# Mutating a minibinder against a Brachyspira leucine-rich repeat protein

The site on this Brachyspira leucine-rich repeat protein posed a mixed chemical problem: a binder had to pair with exposed strand backbone while accommodating charged and hydrophobic side chains lying close together. All structures and binding changes described here were computed, not measured.

Target sequence: MSIAECLRKQPDKHVFLYAENVIFEGNGKKWPNESFMNVKNLTGVYFPADMEAIGDNAFDNCTSLEAIVLGTNFKTMYPSMLAGVKNLKHVVYYGTRLDFTGANNGDAWKGIDQKQMTLYLGNFDGYKEIISGGKKYTTTNWARYTWKKVYYKGQFSIEDIIEVLE

Starting minibinder: MLELRADGTPLRVPRQTSSGLPFYLEVVAVREDGQIVIDVDTRLADGTLAPHDRFEIPDDGNDEIELRVHYRGDDFVTPLRIR

Computed backbone of the complex, before any changes:
């Protein structure tokens, strides 16, 4: 019984999946296509650190999926990687790439309002902010996308993000 | 205090890291829909990529801002007057 099948059978329990140690068949750096379709109680995924991409429709119809945590080796934004993920609110990225390969503006985020999503850059300490009228403003643009907010290393707690979703 | 024109005119602010690396900040501001949209790029002479940042602040009569940049372990504070 797959992890996805187990989760589908427990629809009353919202689950944040820690997939740090998940190993896929073959050279397994791509989260499999369609692997978690219709897992409606999945609230977030903490992907393996060496994961480089998410396959097509991997989370289609995951209506509770609000957070993804992308590891240091994540690099490729396939256009359908988040197809059907309409309620995504938090993207955490621990890589150091300044732009993702294979992406163009909006394609990987199709069906998600990017202005409702917050980006958290866990390994970027080269941040900018503006102080105006005593208020602090952070960037709304990173990696060719517009975000609700962008936080840099030291400006967020991953534990706080996950706790709300567990 | 450096002047930042909110008409798209670029402002270039030269900086140097504590290790001696020269760079500049390129700052562009435009008034739009009750907001001031501020784009900030870090530019290195060698073409090294650096993040582009965009800020949206209210156009509410405050004409003095601080641009704060943390880069390669250094902190840079640039007071700006918006016109």
């Amino acid at each position: 019984m797959s992890i996805a099948e187990c989760l589908r059978k427990q629809p009353d329990k919202h689950v944040f999946l820690y997939a740090e140690n998940v190993i896929f068949e073959g050279n397994g750096k791509k989260w499999p296509n369609e692997s978690f379709m219709n897992v409606k109680n999945l609230t977030g995924v903490y992907f393996p650190a060496d994961m480089e991409a998410i396959g097509d429709n991997a989370f289609d119809n995951c209506t509770s999926l609000e957070a993804i945590v992308l590891g240091t080796n994540f690099k490729t934004m396939y256009p359908s990687m988040l197809a059907g993920v309409k309620n995504l609110k938090h993207v955490v990225y621990y890589g150091t790439r300044l732009d993702f390969t294979g992406a163009n503006n909006g394609d990987a985020w199709k069906g998600i309002d990017q202005k409702q999503m917050t980006l958290y850059l866990g390994n970027f300490d080269g941040y900018k902010e503006i102080i105006s009228g005593g208020k602090k403003y952070t960037t709304t643009n990173w990696a060719r996308y517009t975000w609700k907010k962008v936080y840099y290393k030291g400006q967020f707690s991953i534990e706080d993000i996950i706790e709300v979703l567990e | 205090m450096l002047e930042l024109r909110a008409d798209g005119t670029p402002l270039r602010v030269p900086r140097q890291t504590s290790s001696g690396l020269p760079f500049y900040l390129e700052v562009v501001a435009v008034r739009e829909d009750g907001q001031i949209v501020i784009d900030v790029d870090t530019r290195l002479a060698d073409g090294t990529l650096a993040p582009h940042d965009r800020f949206e602040i209210p156009d509410d009569g405050n004409d003095e801002i601080e641009l704060r940049v943390h880069y390669r372990g250094d902190d840079f504070v640039t007071p700006l007057r918006i016109r």

Residues numbered 98 or higher belong to the target, and lower numbers to the binder. Initially, binder strand 5 paired with target T140, and strand 6 with Y127, E129 and I131. Each variant was made from the incumbent, the best design so far, and compared with it.

## I38R and H52N

Binder I38 packed against target I130, while H52 grazed T139, N141 and W142. Mutating both seemed to hurt predicted binding severely. No reliable complex emerged. Placing a charge against hydrophobic I130 was a plausible cause, although H52N may have contributed.

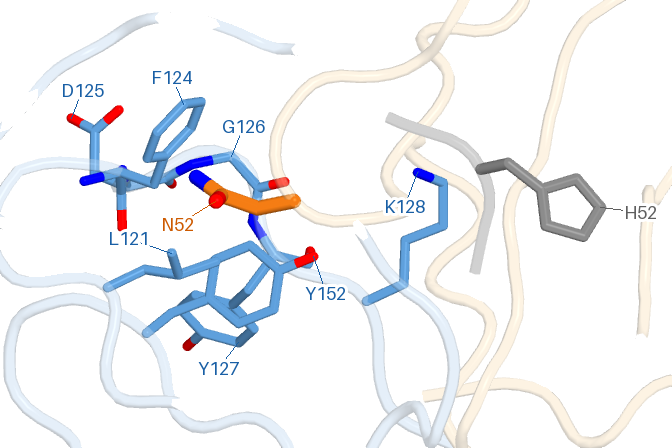
H52N, overlaid on the earlier pose near target F124, Y127 and K128, with the old side chain gray, the new one orange and target residues blue. Each close-up shows one of several predicted models, with close polar atoms joined by dashes; the text counts only contacts that most of the models share.

## D53Y, R54N and L67R

D53 formed a salt bridge with target K128 and hydrogen bonds to T139 and Y152. R54 paired with T140, and L67 brushed E129 and I130. These mutations loosened the predicted grip and left the binder's placement uncertain. A bulky tyrosine may have disrupted the polar network of D53, but all three remained suspect.

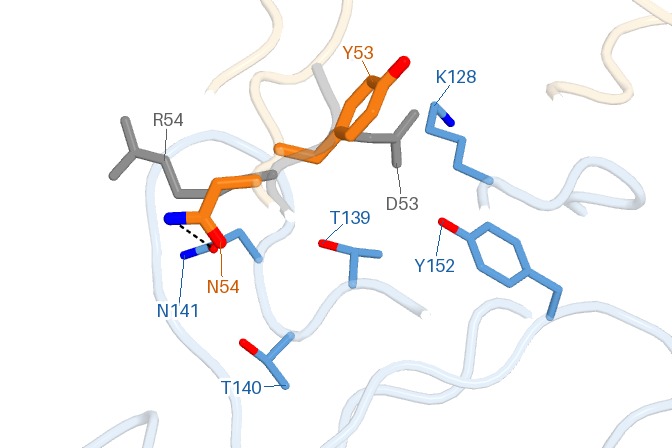
D53Y and R54N with target K128, T139, T140, N141 and Y152.

## R54L, F55V and I57N

R54 bonded through its backbone, F55 lay across target K128–I130 and Y137–T139, and I57 touched Y137. The variant's predicted grip weakened sharply, and no dependable arrangement was found. Shrinking residue 55 while making residue 57 polar probably removed too much hydrophobic cover.

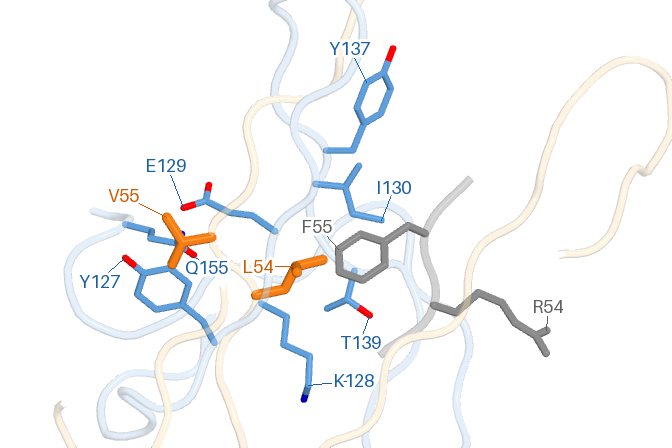
F55V and R54L, overlaid on the earlier pose, with target K128, I130, Y137 and T139.

## E64D and Y71K

E64 made glancing contact with target I131 and S132, as did Y71 with G126. The mutations seemed not to matter for predicted binding. D64 had no persistent partner and K71 still only skimmed G126, suggesting that both positions were peripheral.

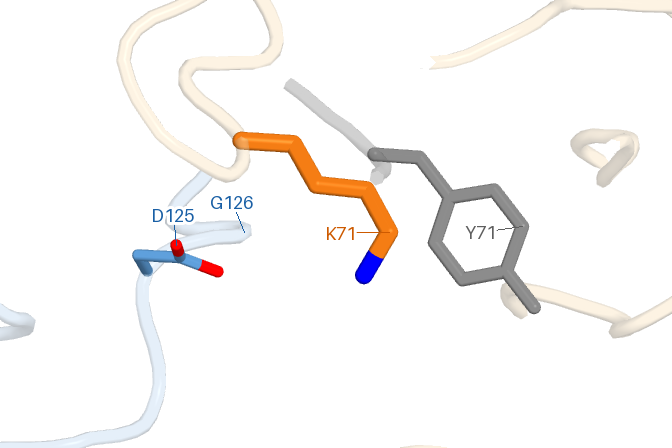
Y71K beside target D125 and G126.

## L25M, L49V and A50K

L25 lay at the edge of target K128, and L49 and A50 at the edge of L98. Altering them kept the predicted grip about as it was. M25 remained marginal, while V49 and K50 made no lasting contact, so little was apparently at stake.

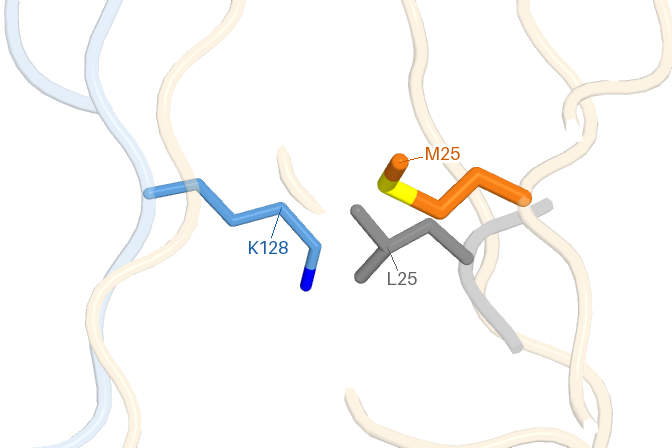
L25M beside target K128.

## D53N and F55W

D53 held the salt bridge to target K128, and F55 covered the patch around I130 and Y137. The variant's predicted grip neither tightened nor loosened. N53 hydrogen-bonded to K128 and the N141 backbone, while W55 kept the packing and added a bond to the Y137 backbone. In this pairing, a small neutral polar residue could evidently replace the acid.

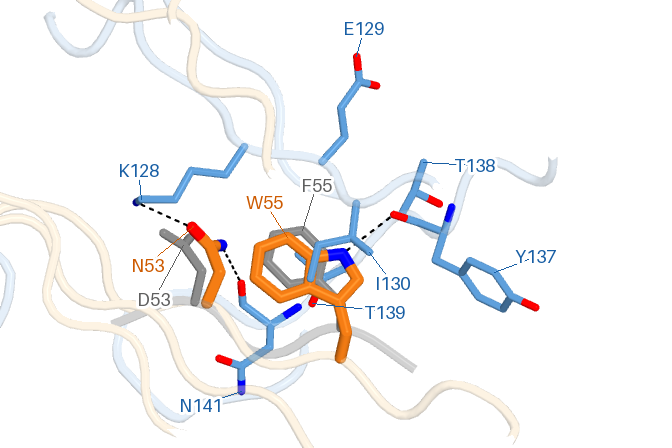
F55W and D53N with target K128, I130, Y137 and N141.

## D53W, N62L and R68W

D53 bonded to target K128, T139 and Y152, N62 grazed S132 and G133, and R68 paired with E129 and touched I131. The mutations seemed to hurt predicted binding, leaving the complex poorly defined. Like the earlier tyrosine, tryptophan may have been too large at position 53, although neither was tested alone.

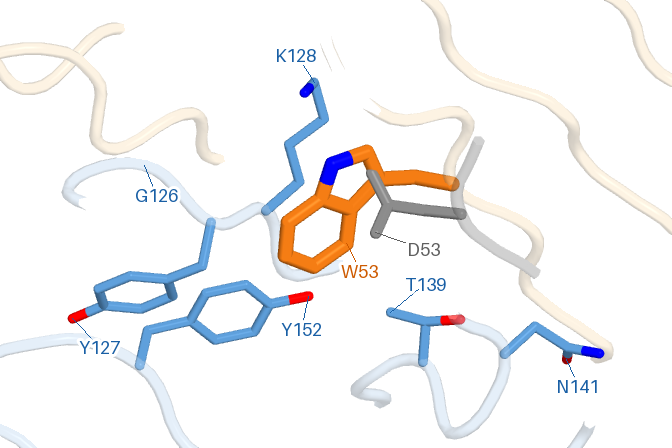
D53W with target K128, T139, N141 and Y152.

## A50Q, P51L and I57R

A50 skimmed target L98, P51 rested on it, and I57 rested on Y137. These changes left the predicted grip essentially unaltered. L51 packed against F124 and G126 instead, and R57 hydrogen-bonded to S132. Arginine retained the Y137 contact, probably through its long aliphatic stem.

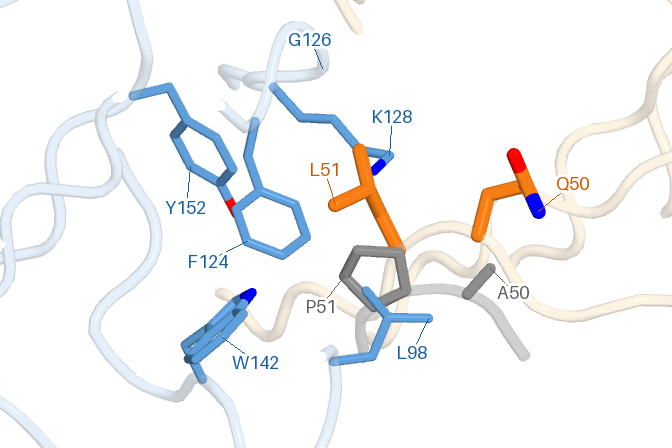
P51L and A50Q with target L98, F124 and G126.

## P51E and F55I

P51 touched only target L98, whereas F55 spanned K128–I130 and Y137–T139. The variant's predicted grip tightened greatly, and it became the incumbent. E51 packed against F124, G126 and W142 and hydrogen-bonded to W142. I55 kept every partner except T139. Nearby, binder L49 reached L98, and H52 gained backbone pairing with A143 and a hydrogen bond to R144.

Removing proline frees a backbone NH, and isoleucine favors strands, so the two may have extended strand pairing together. The earlier P51L variant suggested that losing proline was not sufficient.

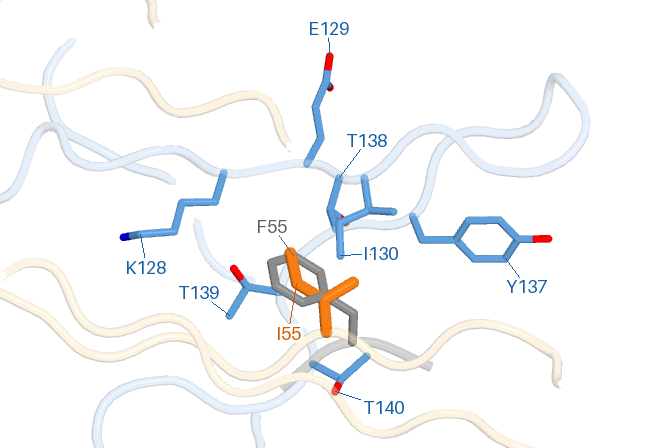
F55I with target K128, E129, I130, Y137 and T138.

## E66S and R68V

E66 and R68 paired with target I131 and E129, respectively. Both packed against I131, and R68 now formed a salt bridge with E129. Shortening them seemed to hurt predicted binding. The backbone bonds survived, but the salt bridge and I131 packing disappeared, as did the more distant H52 contacts with A143 and R144. Backbone pairing apparently needed side-chain support.

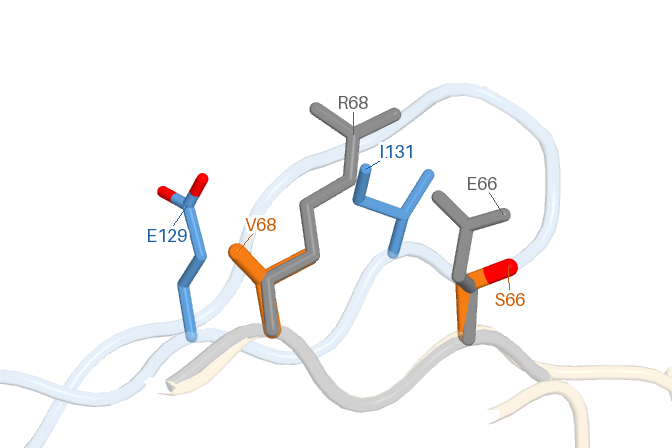
R68V and E66S with target E129 and I131.

## E51K and R54I

E51 contacted target F124, G126 and W142, and R54 paired with T140 and N141. Replacing them kept the predicted grip about the same, so the incumbent stayed. K51 bonded to Y152 and, through its backbone, to K128, while I54 preserved pairing with T140. New bonds may have offset the loss of H52's bonds to A143 and R144. Neither original charge appeared essential.

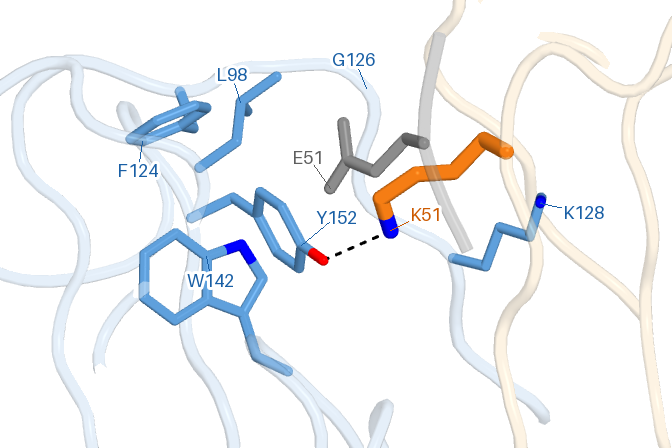
E51K with target F124, K128, W142 and Y152.

## E51L, I57E and E66P

E51 hydrogen-bonded to target W142, I57 covered I130 and Y137, and E66 paired with I131. The variant's predicted grip loosened drastically, with no convincing binding mode. Proline lacks the NH used in strand pairing, and E57 would bring charge to a hydrophobic patch, so either could have been responsible. L51 had been tolerated in the starting design.

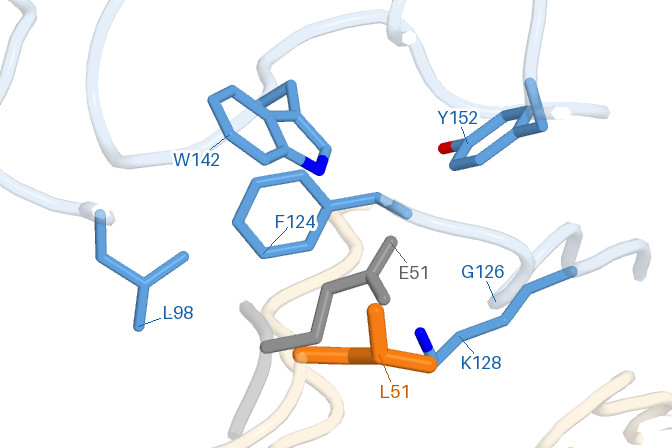
E51L, overlaid on the earlier pose, with target F124, G126 and W142.

## E51R, R54N and L67A

E51 lay against target F124, G126 and W142, R54 paired with T140 and N141, and L67 now packed against I130. The mutations seemed to hurt predicted binding badly, and the binder could not be placed reliably. Alanine may have uncovered I130, and asparagine, a poor strand former, may have weakened pairing. The tolerated K51 argued against blaming positive charge alone.

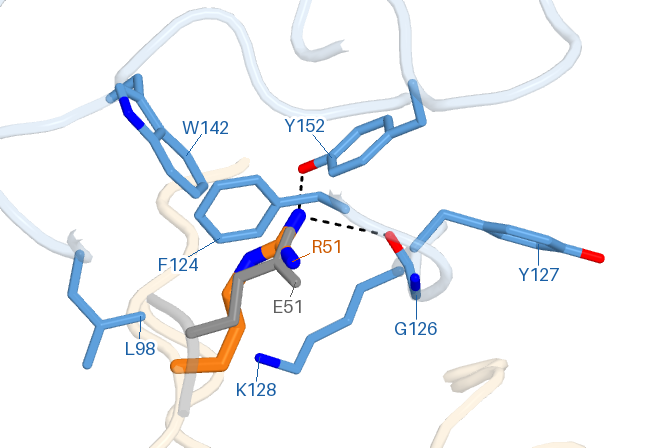
E51R with target F124, K128 and W142.

## D53K and R72K

D53 bridged to target K128, while R72 bonded to D125 through its backbone. Introducing the two lysines greatly loosened the predicted grip, and no trustworthy structure resulted. Because R72K was conservative, repulsion between K53 and target K128 was the likelier cause.

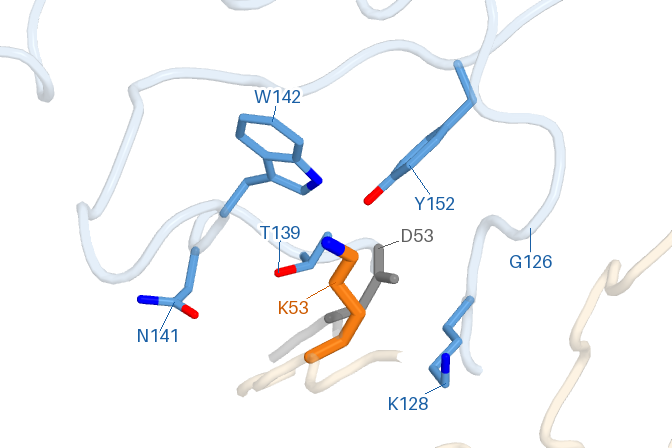
D53K with target K128, T139 and Y152.

## H52K, R54Q and E66I

H52 paired with target A143 and hydrogen-bonded to R144, R54 paired with T140 and N141, and E66 paired with I131. The variant's predicted grip tightened, and it became the incumbent. All three kept their backbone pairing, although K52 lost the R144 hydrogen bond and binder E51 moved near the like-charged D125. The contacts did not readily explain the gain; isoleucine's preference for strands may have helped.

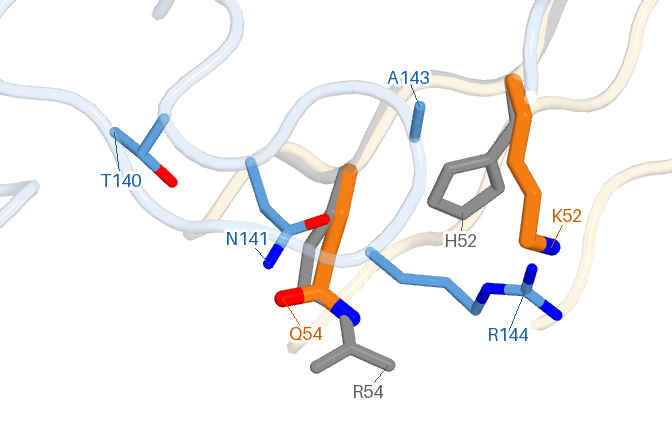
H52K and R54Q with target T140, N141, A143 and R144.

## What the predictions favored

The best design carried P51E, H52K, R54Q, F55I and E66I. It had a confidently modelled interface and was predicted to bind far better than the start.

Final sequence: MLELRADGTPLRVPRQTSSGLPFYLEVVAVREDGQIVIDVDTRLADGTLAEKDQIEIPDDGNDEIILRVHYRGDDFVTPLRIR

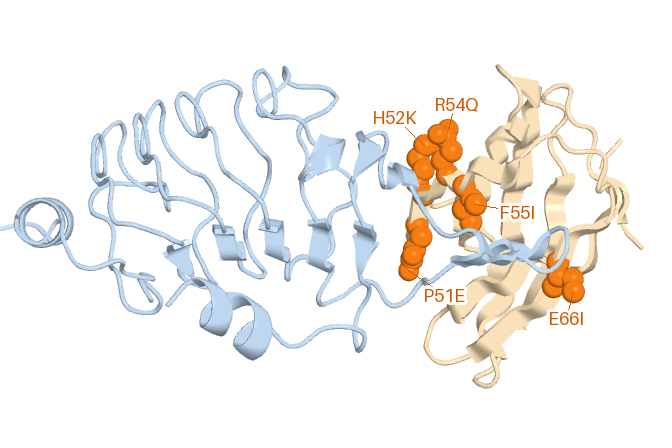
The final complex, with the target pale blue, the binder pale orange and side chains that differ from the start as orange spheres.

The predictions favored two paired strands: binder positions 52 and 54 against target A143, T140 and N141, and positions 66, 68 and 70 against I131, E129 and Y127. Side chains at 52, 54 and 66 had some latitude, while arginine at 68 supplied a salt bridge to E129.

Hydrophobic residues at 38, 55, 57, 65 and 67 covered target I130 and Y137, with isoleucine at 55 in the best designs. Target K128 was best met by a small acidic or polar residue at 53. Glutamate at 51 also bridged to K128 in the final design, although lysine had been tolerated there.

The predictions disfavored variants with aromatics or lysine at 53, asparagine at 54, proline at 66, truncation of both 66 and 68, or charge or lost bulk against I130. Because mutations always came in groups, these preferences remained inferences.